The target is NADH dehydrogenase [ubiquinone] 1 alpha subcomplex assembly factor 3, from Rhodobacterales.

Target sequence: MEINEVSFNGQPPVDSYGPGFFRVSNIIHKGALFLTLKGSIDWTGLDDLAAIIENKDDYDVVFIGMGKEISPLPKAISNRLEKAGVPFEVMNSPSACRTYNVLLSEERRVGLAVLPI

Starting nanobody binder, numbered sequentially along the chain: DVQLQESGGGSVQAGGSLTLSCTASGLTSNNYRLGWYRQAPGKERELIATIFGRGTKLYKDSVQGRFIITRDNTGDNTKSTVTLQMNRLKPEDTAVYYCNTLDMLYNTFTWGQGTRVTVSS

Predicted structure:
Amino acid sequence: MEINEVSFNGQPPVDSYGPGFFRVSNIIHKGALFLTLKGSIDWTGLDDLAAIIENKDDYDVVFIGMGKEISPLPKAISNRLEKAGVPFEVMNSPSACRTYNVLLSEERRVGLAVLPI
Amino acid sequence: DVQLQESGGGSVQAGGSLTLSCTASGLTSNNYRLGWYRQAPGKERELIATIFGRGTKLYKDSVQGRFIITRDNTGDNTKSTVTLQMNRLKPEDTAVYYCNTLDMLYNTFTWGQGTRVTVSS
Repeated sequence: MEINEVSFNGQPPVDSYGPGFFRVSNIIHKGALFLTLKGSIDWTGLDDLAAIIENKDDYDVVFIGMGKEISPLPKAISNRLEKAGVPFEVMNSPSACRTYNVLLSEERRVGLAVLPI
Repeated sequence: DVQLQESGGGSVQAGGSLTLSCTASGLTSNNYRLGWYRQAPGKERELIATIFGRGTKLYKDSVQGRFIITRDNTGDNTKSTVTLQMNRLKPEDTAVYYCNTLDMLYNTFTWGQGTRVTVSS
């Protein structure tokens, strides 16, 4: 399989997305997706903050995608992430995927935690 | 439409300091990444410092510890001023510096006109 220049140290970009799925390295991921330099991590969504917190040393920022529409993180979730020292930014899931790909292509250590659209 | 006004470039000897400023106006959301790119002669434009909507800052390794990015917003968030304090400048920092915004909702880039920085040895 040919490796794109968008890949950085083996960390894959998001290839595409649609209702209920994300494509990464030509593999369809149904539901929520969490990507770091370790690759895809099993993640059920925002009910699993432990996965984001446990992997915080693998990124300098994680982009959190809230689904199809712009939606704020619930305050309890943002407070937990802040208390754990997790650097995060919040947007809709399409924007999170595209921003992740941009920063990855600029050789930044980034994570992606996206809910399906 | 986002508009950018840059200032603060010039010439300085190695070891000196300069401050670049950029005011972004016409912001349509409060989810922007603001940052500074630079392009040295014959080289690709590179992202050197950026600040996100929640205040997260990222620096390229070559400027980490020497450059400081800060942001000050107006009360209504339609304007944002981003400042790059450049300390302990080296001849390798000679480049045209571009202020940039990324509207993270629409992935729309807006670029400043570029500000020349020359560091002599």

Every structure and outcome here reflects how a prediction model sees the interface, and none is a laboratory measurement.

Round 1 changes the binder from G to K at position 55 and N to Y at position 107. It ranks far worse than the starting design, which serves as the reference. In that design, G55 in CDR2 grazes target E89, while N107 in CDR3 lies against target R98 and hydrogen-bonds to it. The variant cannot be placed reliably, and either larger side chain could be responsible.

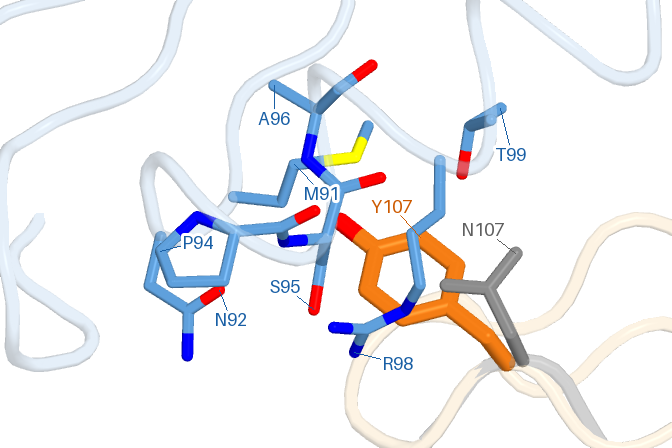
N to Y at position 107, overlaid on the reference pose near target S95, R98 and T99, with the old side chain gray, the new one orange and target residues blue. The close-ups each come from a single predicted structure, whose polar contacts are dashed; the discussion ignores those that don't recur across predictions.

Round 2 makes L to G at position 58 and N to D at position 107, and comes out far behind in the prediction. No dependable binding mode emerges. Glycine removes the side chain that rests on target D60 and V61. Aspartate might seem a good partner for target R98, but its own effect cannot be separated here.

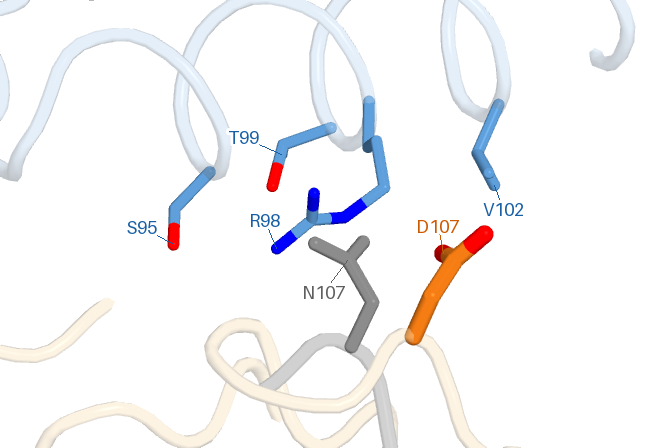
N to D at position 107, with target S95, R98, T99 and V102.

In round 3, F to N at position 52 with Y to Q at position 106 makes predicted binding far weaker. Binder F52 sits against target F63, E89 and L103, whereas binder Y106 only brushes target R98. The variant's placement is uncertain, plausibly because a small amide is a poor cover for the hydrophobic F63 and L103.

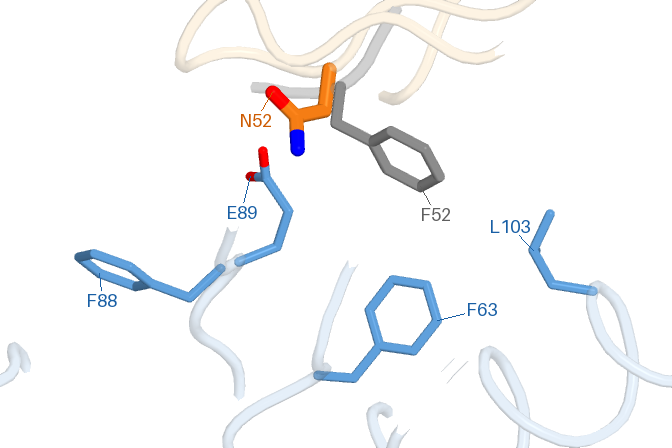
F to N at position 52, overlaid on the reference pose beside target F63, E89 and L103.

Round 4 pairs N to R at position 31 with F to Y at position 52, and ranks far worse. In the reference, N31 in CDR1 just reaches target V90 and M91. The variant has no trustworthy pose. Burying a hydroxyl on a hydrophobic patch could be costly, but so could accommodating the long, charged arginine.

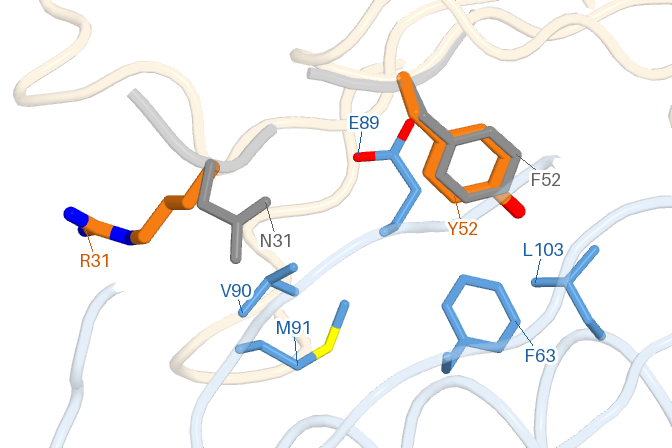
F to Y at position 52 and N to R at position 31, with target F63, V90, M91 and L103.

Round 5, R to K at position 54 plus G to L at position 55, is expected to hurt greatly. Binder R54 forms a salt bridge with target E82, lies along target F88 and E89, and hydrogen-bonds to the F88 backbone, while its own backbone bonds to E89. Lysine keeps the charge and leucine restricts a flexible loop position, but the modelled complex is too uncertain to show which matters.

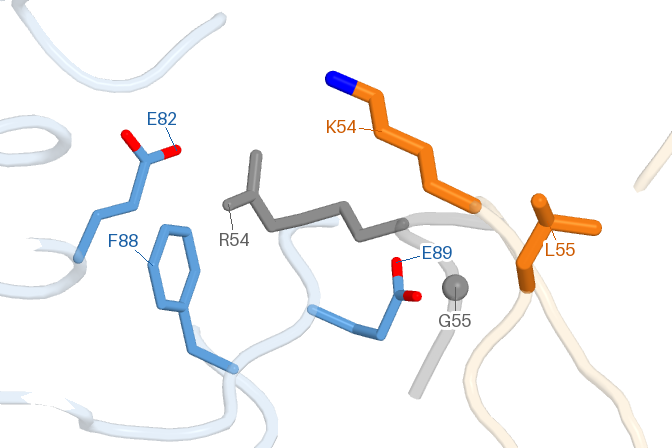
R to K at position 54 and G to L at position 55, with target E82, F88 and E89.

With T to H at position 56 and L to V at position 58, round 6 comes out behind. Histidine keeps threonine's hydrogen bond to target E89 but leans on target P87 instead of V61. Valine meets target R108 in place of D60 and V61. Both positions thus leave V61, suggesting that covering this nonpolar residue is useful.

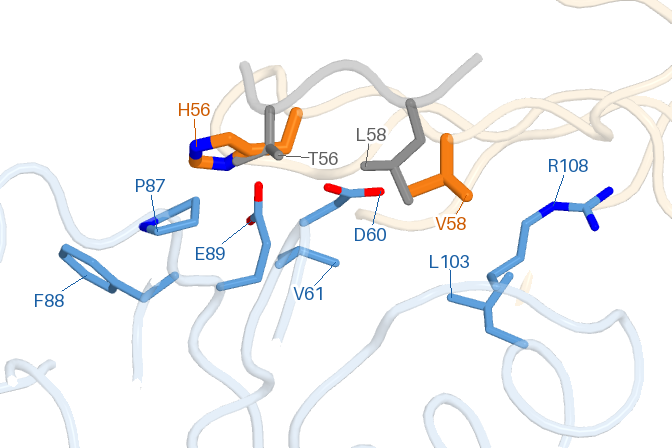
T to H at position 56 and L to V at position 58, with target V61, P87, E89 and R108.

Round 7 brings R to I at position 54 and Y to Q at position 59, and predicted binding is weaker. Isoleucine still touches target F88 and E89 but cannot supply the E82 salt bridge or arginine's side-chain hydrogen bond. Binder T56 and M104 also lose hydrogen bonds. New contacts from binder Q59 and L58 to target R108 apparently do not compensate.

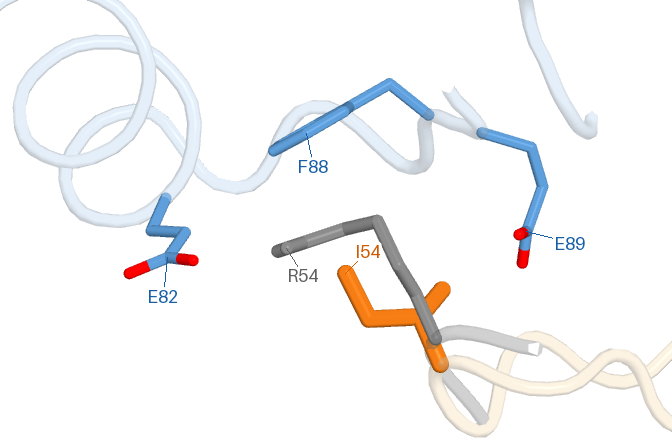
R to I at position 54, with target E82, F88 and E89.

Round 8 combines S to V at position 29 with G to P at position 53. It ranks better and becomes the reference. Position 29 makes no lasting target contact in either form, position 53 still only skims target E89, and binder M104 loses its backbone hydrogen bond to target S95. The contacts do not explain the gain, though proline may stiffen CDR2 in a useful shape.

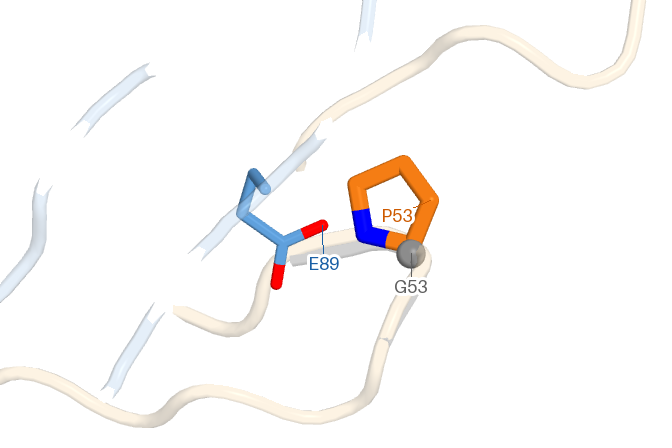
G to P at position 53, beside target E89.

In round 9, P to R at position 53 is expected to hurt. Despite its opposite charge, arginine makes only glancing contact with target E89. The binder shifts, bringing its Y32 against target M91 and S95 while its R33 and Y37 lose their polar links to target E106. This fits a role for position 53 in shaping the loop.

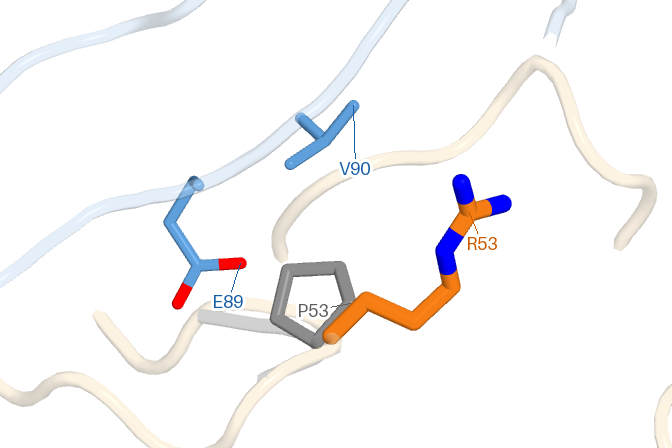
P to R at position 53, with target E89 and V90.

Round 10, F to L at position 52, comes out ahead and is carried forward. Leucine contacts target V61 and E89, giving up F63 and L103. Other binder residues fill in: M104 reaches target F63, R33 reaches L103, and P53 settles against E89. A smaller hydrophobic side chain seems to let its neighbours fit more closely.

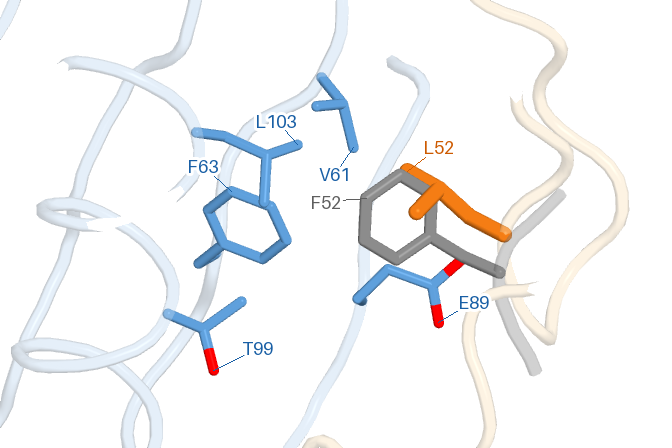
F to L at position 52, with target V61, F63, E89 and L103.

Round 11 introduces R to A at position 33 and N to T at position 107. Predicted binding is stronger, and both substitutions join the reference. Target E106 loses its salt bridge with binder R33 and its hydrogen bond with binder Y37, but gains a backbone hydrogen bond with binder L47. Threonine keeps the hold on target R98, though not a bond to T99, and binder F109 now meets target V102. Removing the bulky arginine may allow closer seating, but neither substitution is tested alone.

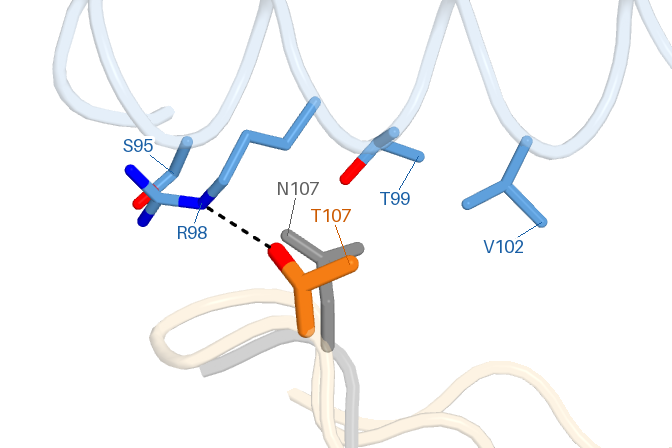
N to T at position 107, with target S95, R98, T99 and V102.

Y to S at position 106, in round 12, leaves the ranking about level, and the reference keeps tyrosine. The ring only brushes target R98 and serine makes no persistent contact, so this side chain appears to contribute little.

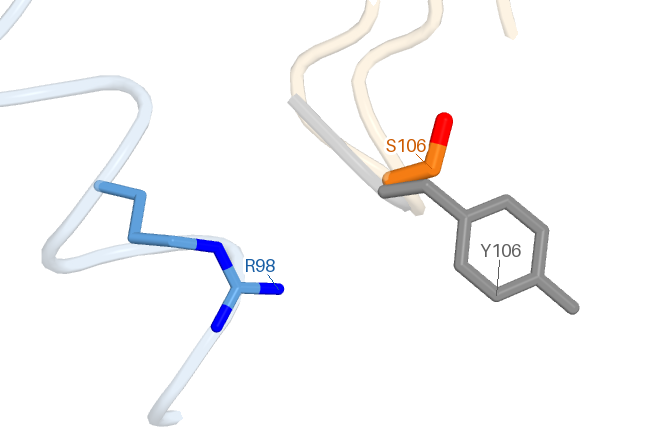
Y to S at position 106, beside target R98.

Round 13 makes L to K at position 58 and Y to W at position 106, and falls far behind. The variant has no reliable placement. Binder L58 lies against target V61 and R108, so lysine would put a positive charge beside both a nonpolar residue and a like charge. That is a plausible cause, although tryptophan's bulk may also matter.

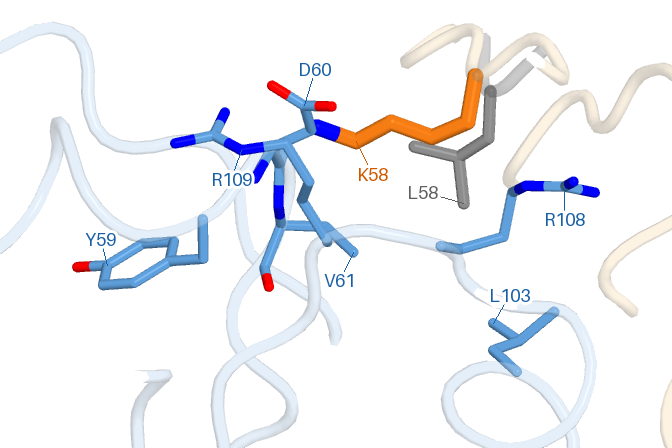
L to K at position 58, overlaid on the reference pose near target D60, V61 and R108.

In round 14, L to N at position 52 ranks far worse. In the current reference, leucine nestles against target V61, F63 and E89, and with asparagine no convincing complex is found. The two side chains are similar in size, which points to a need for hydrophobic character here.

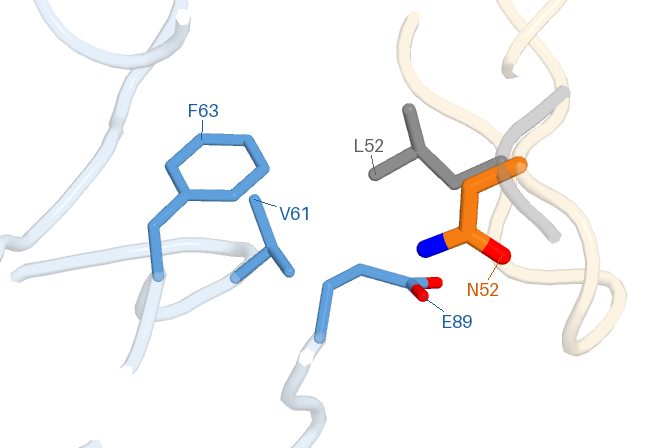
L to N at position 52, overlaid on the reference pose with target V61, F63 and E89.

Round 15 restores two starting residues, V to S at position 29 and L to F at position 52, and predicted binding weakens. Position 29 remains without a stable contact. Phenylalanine regains target L103, and binder T56 and L58 add contacts, but binder M104 leaves target F63 and E89, and binder P53 leaves E89. As in round 10, the ring appears to hold these neighbours away.

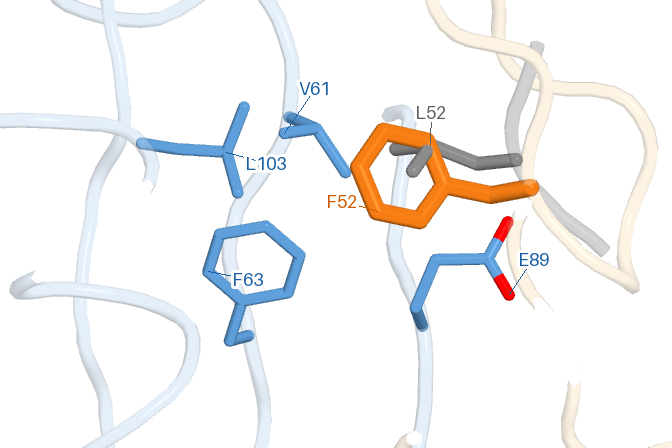
L to F at position 52, with target V61, F63, E89 and L103.

Round 16, L to Q at position 52 with L to R at position 105, is expected to hurt severely. Binder L105 rests on target I70 and makes backbone hydrogen bonds with target S95 and R98. The variant cannot be positioned with confidence. Both substitutions put polar groups at hydrophobic contacts, so either could account for the loss.

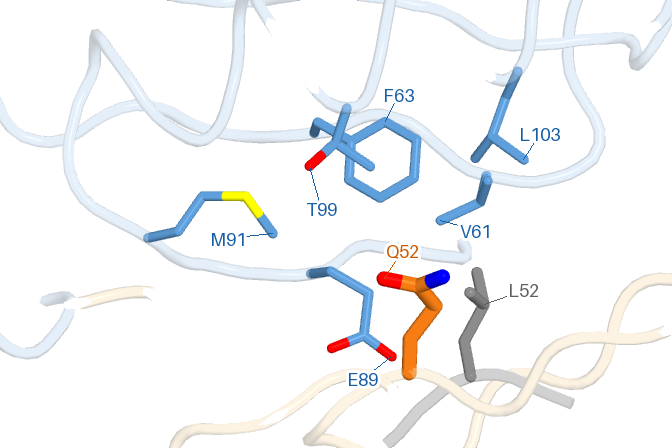
L to Q at position 52, with target V61, F63, E89 and M91.

Round 17 tests L to I at position 52 and T to L at position 56, and comes out far behind. Isoleucine keeps target V61 and E89 but misses F63, while L56 presses more firmly on target V61 and P87. Binder M104 loses target E89 and M91. Altered branching at 52 or extra bulk at 56 may disturb the fit, so hydrophobicity alone seems insufficient.

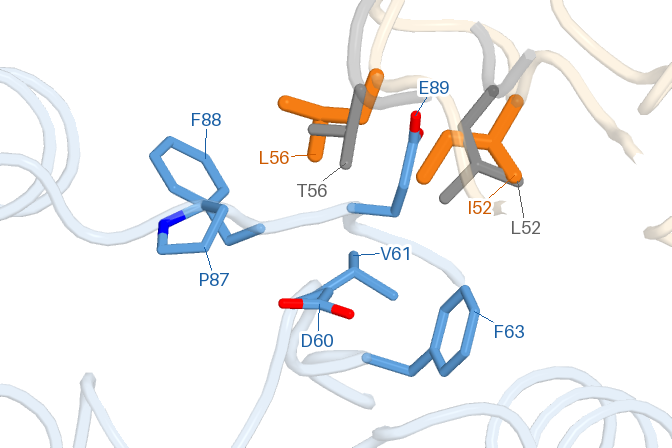
L to I at position 52 and T to L at position 56, with target V61, F63, P87 and E89.

With M to Q at position 104, round 18 gives far weaker predicted binding. Methionine spans target F63, E89, M91 and T99, whereas glutamine finds no steady partner. The binder shifts, its L105 leaving target I70 and S95 and its L58 leaving target V61, while new contacts form around target V102 and L103. Since glutamine is similar in length, methionine's nonpolar character probably anchors CDR3.

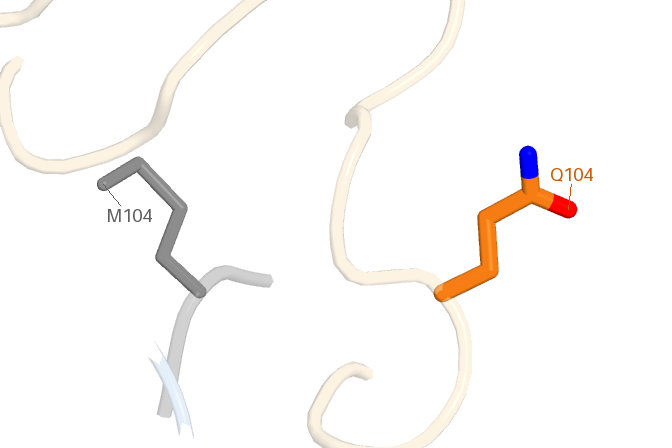
M to Q at position 104, with the old binder laid onto the new pose and no target residue near enough to draw.

In round 19, R to K at position 54 ranks about the same, and the reference keeps arginine. Lysine preserves the salt bridge with target E82 and the contacts along F88 and E89, losing only the hydrogen bond to the F88 backbone. That bond therefore looks dispensable. The result also casts suspicion on L55 in round 5, although the background there differs.

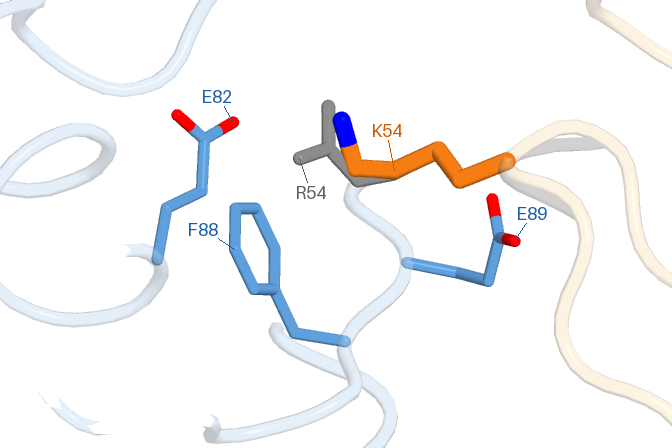
R to K at position 54, with target E82, F88 and E89.

The best design overall is the one from round 11, which ranks far better than the start and has a confidently predicted interface. It carries S to V at position 29, R to A at position 33, F to L at position 52, G to P at position 53 and N to T at position 107.

Final sequence: DVQLQESGGGSVQAGGSLTLSCTASGLTVNNYALGWYRQAPGKERELIATILPRGTKLYKDSVQGRFIITRDNTGDNTKSTVTLQMNRLKPEDTAVYYCNTLDMLYTTFTWGQGTRVTVSS

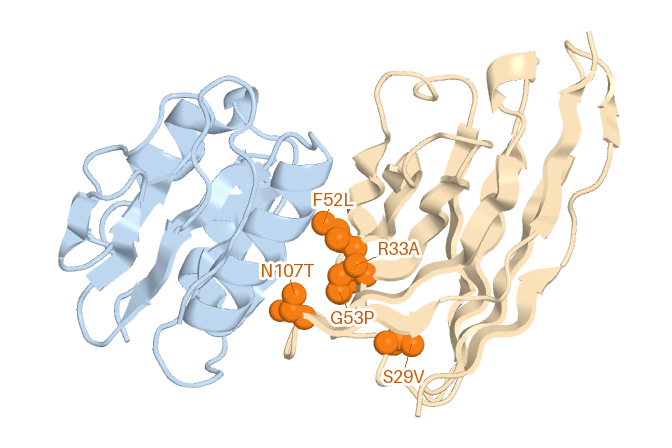
The whole final complex, with the target pale blue, the binder pale orange and side chains that differ from the start as orange spheres.

The predictions favor a binder that covers the target's strand residues V61, F63 and M91 with well-fitted hydrophobic side chains. Binder positions 52 and 104 carry this patch, with leucine preferred to phenylalanine at 52 and methionine to glutamine at 104. Leucines at 58 and 105 flank them, reaching target V61 and I70 respectively.

Around that core, the favored binder has arginine or lysine at 54 to pair with target E82, proline at 53, and a small hydrogen-bonding residue at 107 facing target R98. Threonine there is supported only together with alanine at 33. Binder L47 and F109 extend the interface to target E106 and V102.

The clearest things to avoid in these predictions are polar amides at binder positions 52 and 104 and arginine at 53. Paired substitutions also warn, less conclusively, against enlarging 55 or 56, removing the charge at 54, and replacing the leucines at 58 and 105.